# Recognition of a phosphotransferase by a helical minibinder

The starting design is a 93-residue minibinder that lays two helices and a loop against a phosphotransferase, or possibly one domain of it. All structures and binding effects described here are predicted by computation, not measured.

Target: MSIETDLASLIPHAGRMCLLDAVLAWDATTLHARSSSHALPDHPLRTAAGLHAVHLAEYGAQAMAVHGALRDRAQGITGVKPGRLVSLRDVLLAVEFVDPLAGSVDVHAECLYADDVGAQYAFRVEQGGRLLASGRAAVIHPSQPTAG

Starting design: SEEELLRRFFERYGEDGDSVYSEELRRRIRALLEEAIDLPDEEVERLENRLSREIARENRGNPRLARSQILFAFLMFYAQLQYMREERRRRRQ

This is the structural model for those sequences.
């Protein structure tokens, strides 16, 4: 599996809000991404107190979007399909703030159900093998993907 | 419709008492985003804190739902606000 590093071409997030660095592995139902953006002093979600761990759910949401885009590209579907997060549940935050000095974060997404309407995923975010956050999320796609 | 498609997904997987889906909560977040887009950060923080306290008060009988809704509101509000600010900054340059 090739490492994918041009994530801005796969999702609508841009600039500082593109939080993931690379996809290390993926298949039809799973994605493993990695990021060091949590250590950036100009991270858009950082406050004076640090980067609150709840924002790791946004890392999860972006991993879900990337997984959907990679799956679509493998099926010949082009373009960025819009997605809308409509449910976030079973959220566990094992830390309050992300440690910027403990290395990269690893973001895992597992697609539990998907069709032409949307998808449901489980996500987890780890750092150095330690779980930082996990949860379940659902996204819908208000418009149909196109094969272009 | 979008609401019908959401209903179909949640019928398949179920929602327990920790579900955060709420059209009303999403409308409240949108209204706060429209108010907040041109405000300084300290005013934005006051708006978000007010919403979180309202959710906690409204859901005293179900603290797991309250926690889930507060986390959802916090995530959606700040992530979307920063996305909107980034988009406006890019368009000006």
């Amino acid at each position: 599996m090739s490492i994918e590093t041009d994530l801005a071409s796969l999702i609508p997030h841009a600039g500082r809000m593109c939080l993931l660095d690379a996809v290390l592995a993926w298949d039809a139902t799973t994605l493993h991404a990695r990021s060091s953006s949590h250590a950036l002093p100009d991270h858009p979600l950082r406050t004076a107190a640090g980067l609150h761990a709840v924002h790791l759910a946004e890392y999860g949401a972006q991993a879900m979007a990337v997984h959907g885009a990679l799956r679509d590209r493998a099926q010949g579907i082009t373009g960025v399909k819009p997605g809308r997060l409509v449910s976030l549940r079973d959220v566990l935050l094992a830390v309050e703030f992300v440690d910027p000095l403990a290395g990269s974060v690893d973001v895992h997404a597992e697609c539990l159900y998907a069709d032409d309407v949307g998808a449901q995923y489980a996500f987890r975010v780890e750092q150095g093998g330690r779980l930082l956050a996990s949860g379940r999320a659902a996204v819908i796609h208000p418009s149909q993907p196109t094969a272009g | 419709s979008e609401e019908e498609l959401l209903r179909r997904f949640f019928e398949r997987y179920g929602e327990d008492g920790d579900s955060v889906y709420s059209e009303e909560l999403r409308r409240r977040i949108r209204a706060l985003l429209e108010e907040a887009i041109d405000l300084p950060d300290e005013e934005v923080e006051r708006l978000e804190n007010r919403l979180s306290r309202e959710i906690a008060r409204e859901n005293r009988g179900n603290p797991r739902l309250a926690r889930s809704q507060i986390l959802f509101a916090f995530l959606m509000f700040y992530a979307q606000l920063q996305y909107m600010r980034e988009e406006r900054r890019r368009r000006r340059q």

Binder helix 1 rests on the target's strands, with L6, F9 and F10 covering target V86, S87, V117, A138 and I140. Helix 4 runs from target V91 past V54 and E58 to R16. Binder E2, D16 and E86 form salt bridges with target R84, R89 and R16, respectively.

Each design makes two substitutions in the parent, the best binder so far, so their individual effects can only be inferred.

## 1. L5I and D16Q

L5 lies against target V117, and D16 pairs with target R89. The substitutions are expected to hurt, and the parent stays. No reliable pose emerges, though neutralizing D16 would remove a salt bridge.

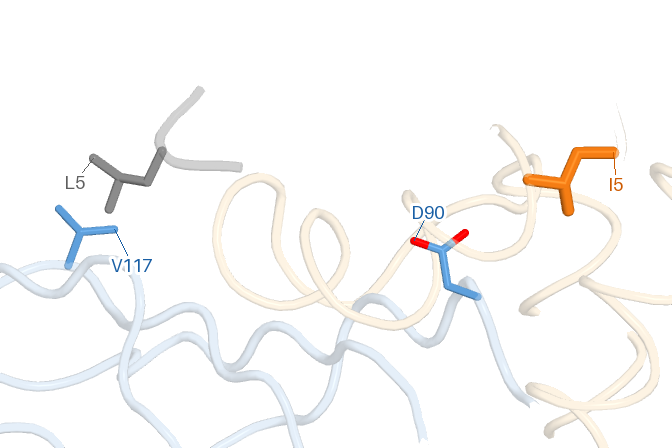
L5I, overlaid on the parent's pose near target D90 and V117, with the old side chain gray, the new orange and target residues blue. These views use one predicted model apiece and draw its polar contacts as dashes; some don't hold up in repeat predictions, and the text doesn't count them.

## 2. Y13H and Q82M

Y13 touches target Y113, while Q82 meets target P44 and L45. This design is predicted to be neutral and is not adopted. H13 keeps target Y113, adds Q120 and hydrogen-bonds to D115, while M82 moves to target M17. Binder E86 loses its salt bridge, perhaps offsetting the gains.

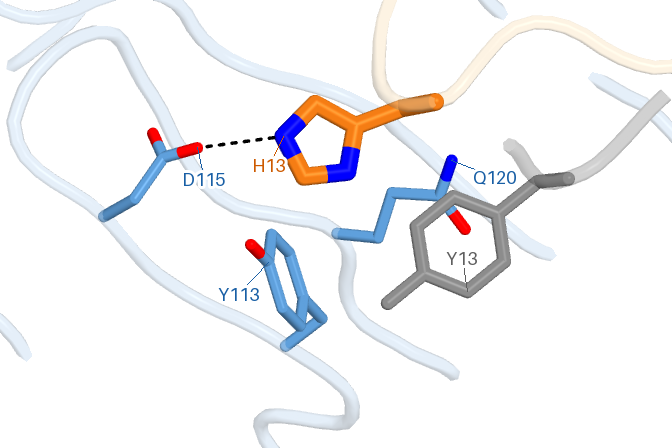
Y13H near target Y113, D115 and Q120, with the parent overlaid on the new pose.

## 3. G17A and V20R

In the binder's loop, G17 has no lasting contact and V20 rests on target S87. Replacing them is predicted to be deleterious, so the parent stands. The pose is uncertain; the loop may need glycine's flexibility or lack room for arginine.

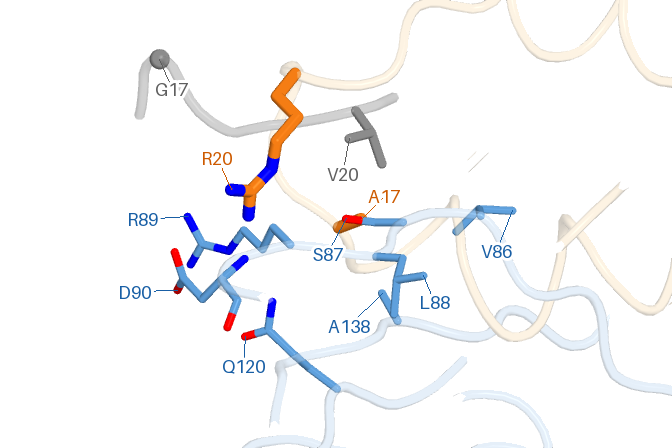
G17A and V20R, overlaid on the parent's pose beside target V86 through D90.

## 4. E15D and A79V

E15 grazes target S87 and R89, and A79, in helix 4, touches target E58. The pair is expected to help greatly, and this design becomes the parent. D15 makes no persistent contact, whereas V79 reaches target L45 as well as E58. Valine's extra methyl groups plausibly fill space that alanine leaves empty.

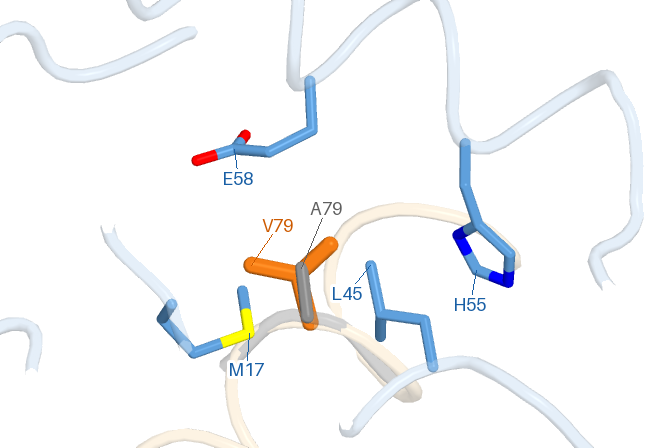
A79V among target M17, L45, H55 and E58.

## 5. Y21P and V79T

Y21 leans on target V86, and V79 on target L45 and E58. The prediction is strongly deleterious, leaving the parent in place. P21 loses its contact, while T79 keeps valine's partners and adds target M17. A hydroxyl may be costly among these nonpolar side chains, and proline may distort the loop.

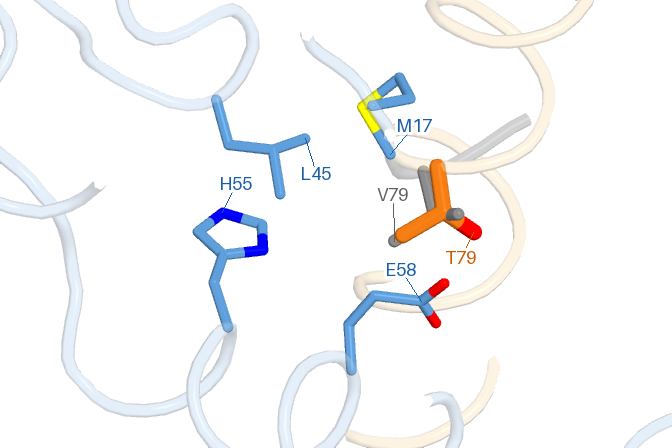
V79T beside target M17, L45 and E58.

## 6. F72Y and L75N

F72 contacts target L85 and V86; L75 contacts target V54, H55 and L85. These substitutions are predicted to be beneficial, and both carry forward. Y72 hydrogen-bonds to the backbone of target L85 and covers that strand through L88. N75 retains target V54 and hydrogen-bonds to H55. Both probably satisfy polar groups that nonpolar side chains can only cover.

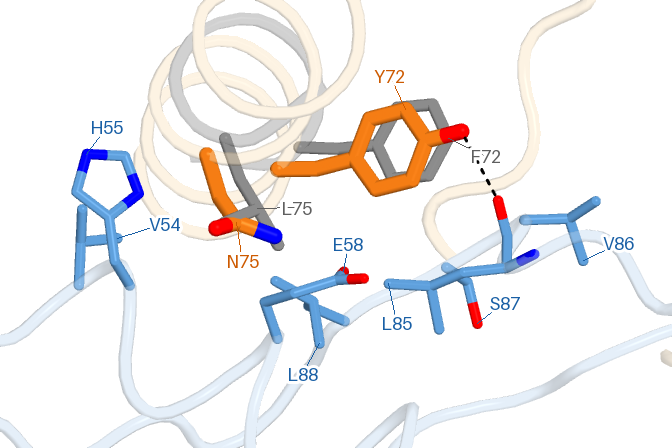
F72Y and L75N with target V54, H55 and L85 through L88.

## 7. R26F and M76S

R26, in helix 2, presses against the likewise positive target R84, and M76 touches target L85. The change is expected to help, giving a new parent. F26 only brushes target R84, and S76 has no regular partner, while binder F9 gains target A138 and I140. Relief of charge repulsion is a likely contributor.

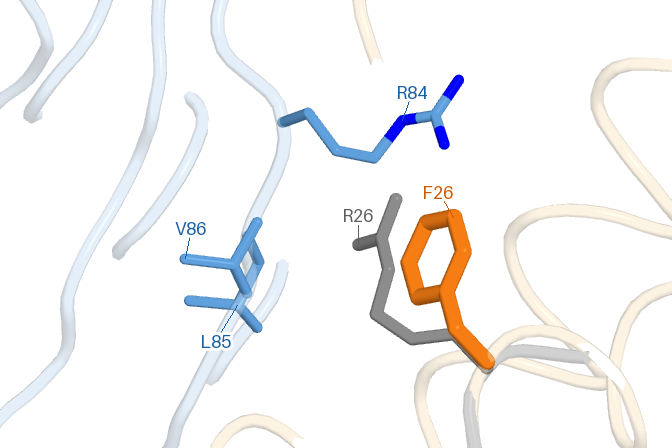
R26F near target R84, L85 and V86.

## 8. F10W and Y13K

F10 sits on target V86, and Y13 hydrogen-bonds to target D115. Substituting both is expected to hurt badly; the parent is retained. W10 meets target Q120 and A138 instead, and K13 trades the hydrogen bond for contact with target Y113. Binder F9 loses target V117 and I140, suggesting that the bulky indole unsettles its neighbor.

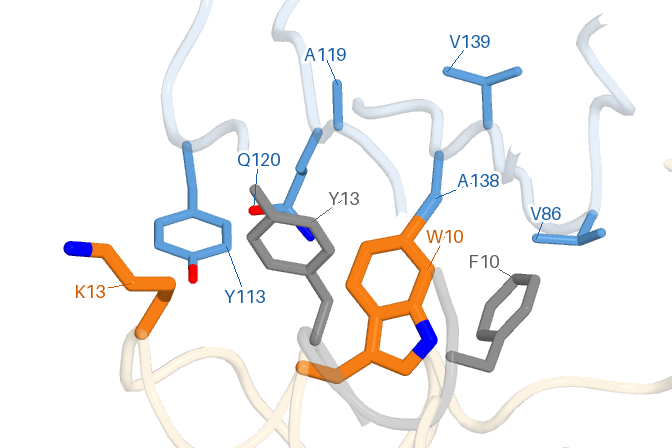
F10W and Y13K near target Y113, Q120 and A138, with the parent overlaid on the new pose.

## 9. Y21F and V79L

Y21 now only skims target V86, while V79 still meets target L45 and E58. This design is predicted to be strongly deleterious and is set aside. It cannot be placed with confidence, so contacts offer no explanation, but leucine may be too long for valine's niche.

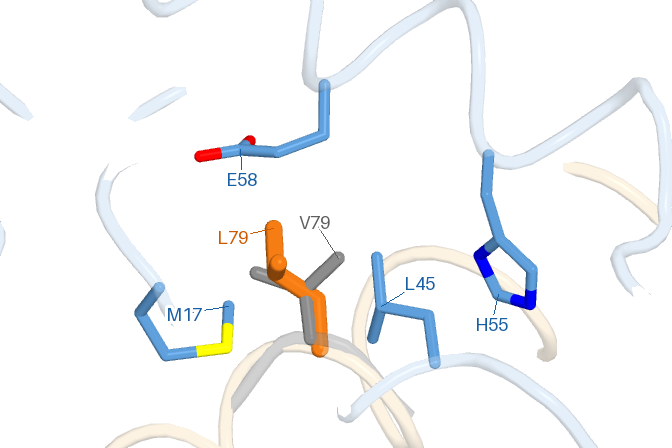
V79L among target M17, L45, H55 and E58.

## 10. S19F and N75L

S19 lightly touches target S87 through R89; N75 contacts target V54 and hydrogen-bonds to H55. A large deleterious effect is predicted, and the parent remains. F19 rests on target S87, and L75 touches target H55 and L88 without the hydrogen bond. This supports a role for asparagine in design 6, although F19 may share the blame.

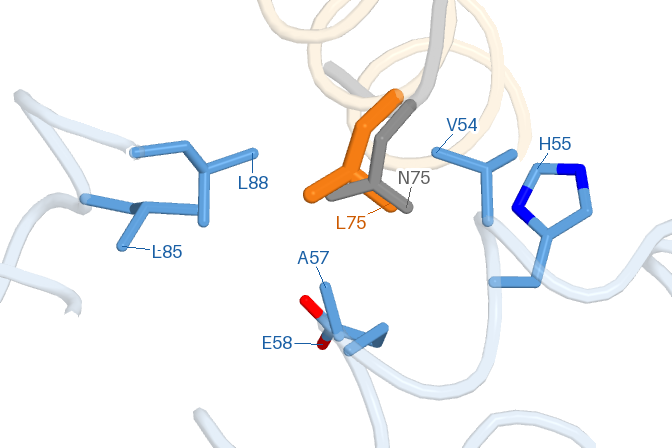
N75L beside target V54, H55 and L88.

## 11. V79T and Q82K

V79 adjoins target L45 and E58, and Q82 lies on target M17, P44 and L45. The substitutions are expected to hurt severely, and neither is kept. No dependable pose results. Plausibly, this largely nonpolar patch cannot repay stripping water from a hydroxyl and a charged amine.

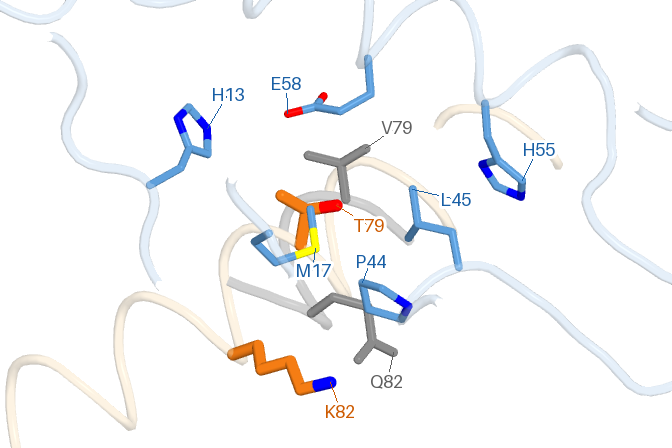
V79T and Q82K near target M17, P44, L45 and E58.

## 12. N75H and Y83I

N75 hydrogen-bonds to target H55, while Y83 touches target M17 and hydrogen-bonds to E58 and Q62. Predicted to be highly deleterious, the design does not replace the parent. H75 bonds to target H55 and E58, but I83 keeps only target M17. Losing tyrosine's hydrogen bonds may be costly, and histidine may crowd its site.

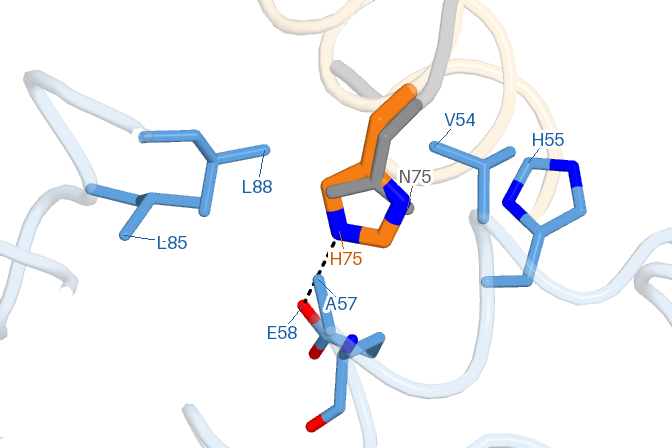
N75H among target H55, A57, E58 and L88.

## 13. Y72F and N75H

Y72 hydrogen-bonds to the backbone of target L85, and N75 to target H55. This pair is expected to hurt greatly, so the parent holds. F72 covers the same strand residues without the hydrogen bond. H75 bonds to target H55 and the V54 backbone, and reaches target A57, E58 and L88. The missing hydroxyl, an oversized ring at 75, or both could be responsible.

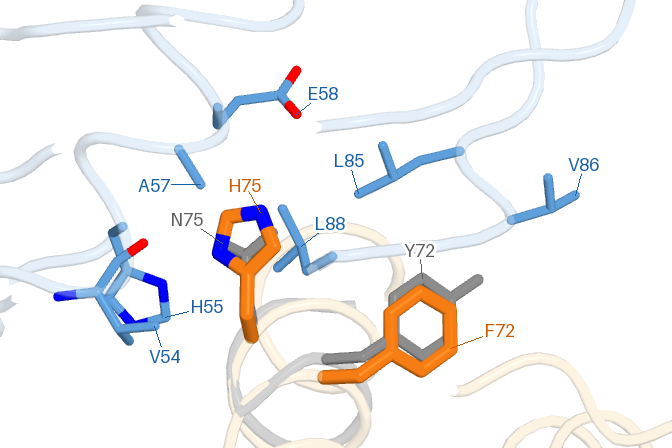
Y72F and N75H with target V54, H55, L85 and L88.

## 14. S19R and Q80M

S19 makes glancing contact with target S87 through R89, as Q80 does with target R84. The predicted effect is deleterious, and the parent is unchanged. Neither new side chain engages the target steadily, and the contacts do not explain the result.

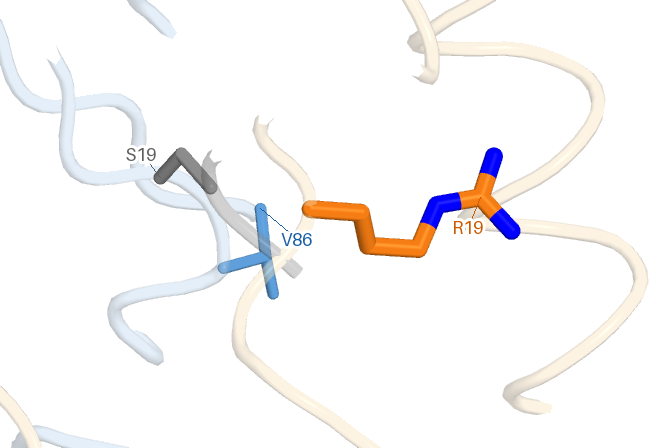
S19R and target V86, with the parent overlaid on the new pose.

## 15. F9L and E86D

F9 nestles among target V86, V117, G118, A138 and I140, and E86 holds both the side chain and backbone of target R16. These changes are expected to hurt substantially and are dropped. The pose shifts, L9 keeps only target I140, and D86 loses its partner. Both replacements seem too short to preserve the contacts.

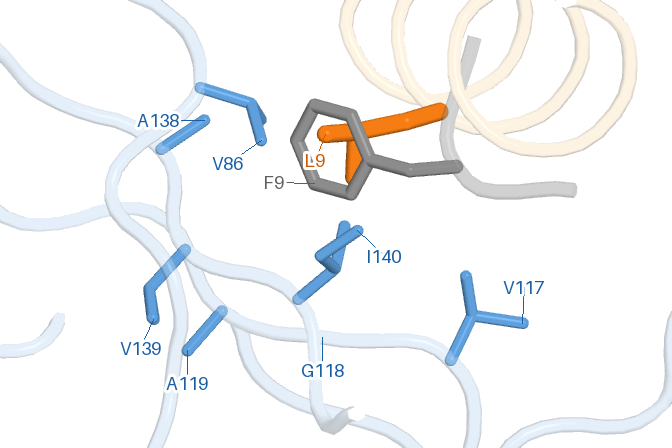
F9L among target V86, V117, A138 and I140.

## 16. Y21N and Y83G

Y21 grazes target V86, while Y83 links target M17, E58 and Q62. The combination is predicted to be strongly deleterious, and the parent stays. N21 makes no lasting contact, and G83 scarcely reaches target M17. The binder shifts, and L6 leaves target I140, suggesting that Y83 helps anchor the whole pose.

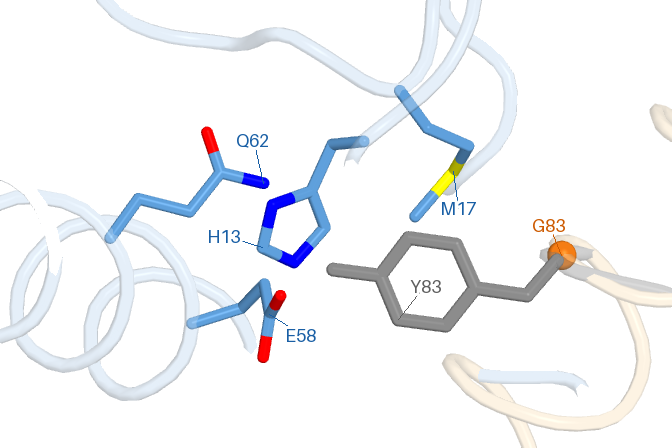
Y83G beside target M17, E58 and Q62.

## What this target asks of a binder

The best binder is design 7, predicted to be far better than the start. It carries E15D, R26F, F72Y, L75N, M76S and A79V.

Final design: SEEELLRRFFERYGDDGDSVYSEELFRRIRALLEEAIDLPDEEVERLENRLSREIARENRGNPRLARSQILYAFNSFYVQLQYMREERRRRRQ

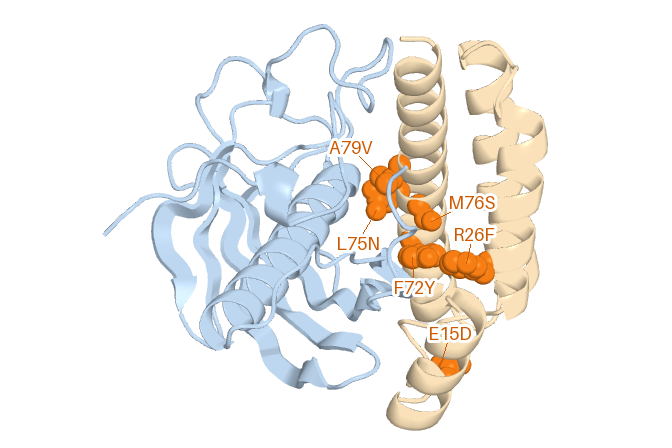
The final complex, with the target pale blue, the binder pale orange and side chains that differ from the start as orange spheres.

Although substitutions come in pairs, the predictions favor a consistent pattern. On helix 1, they favor phenylalanine at 9 against the nonpolar patch around target V86 and I140, supported by L6 and F10. On helix 4, they favor tyrosines at 72 and 83, which combine packing with hydrogen bonds to the target's L85 backbone and its E58 and Q62, respectively. Between these sit a compact amide at 75, facing target H55, and a small branched hydrocarbon at 79, facing target L45. Acidic residues at 2, 16 and 86 complement the target's arginines.

The predictions argue against positive charge near target R84 or at binder position 82, smaller side chains at 9, 83 or 86, extra bulk at 10, 75 or 79, and a hydroxyl at 79. Every design altering loop positions 16, 17 or 19 through 21 also fares worse, so the predictions favor leaving them as they are.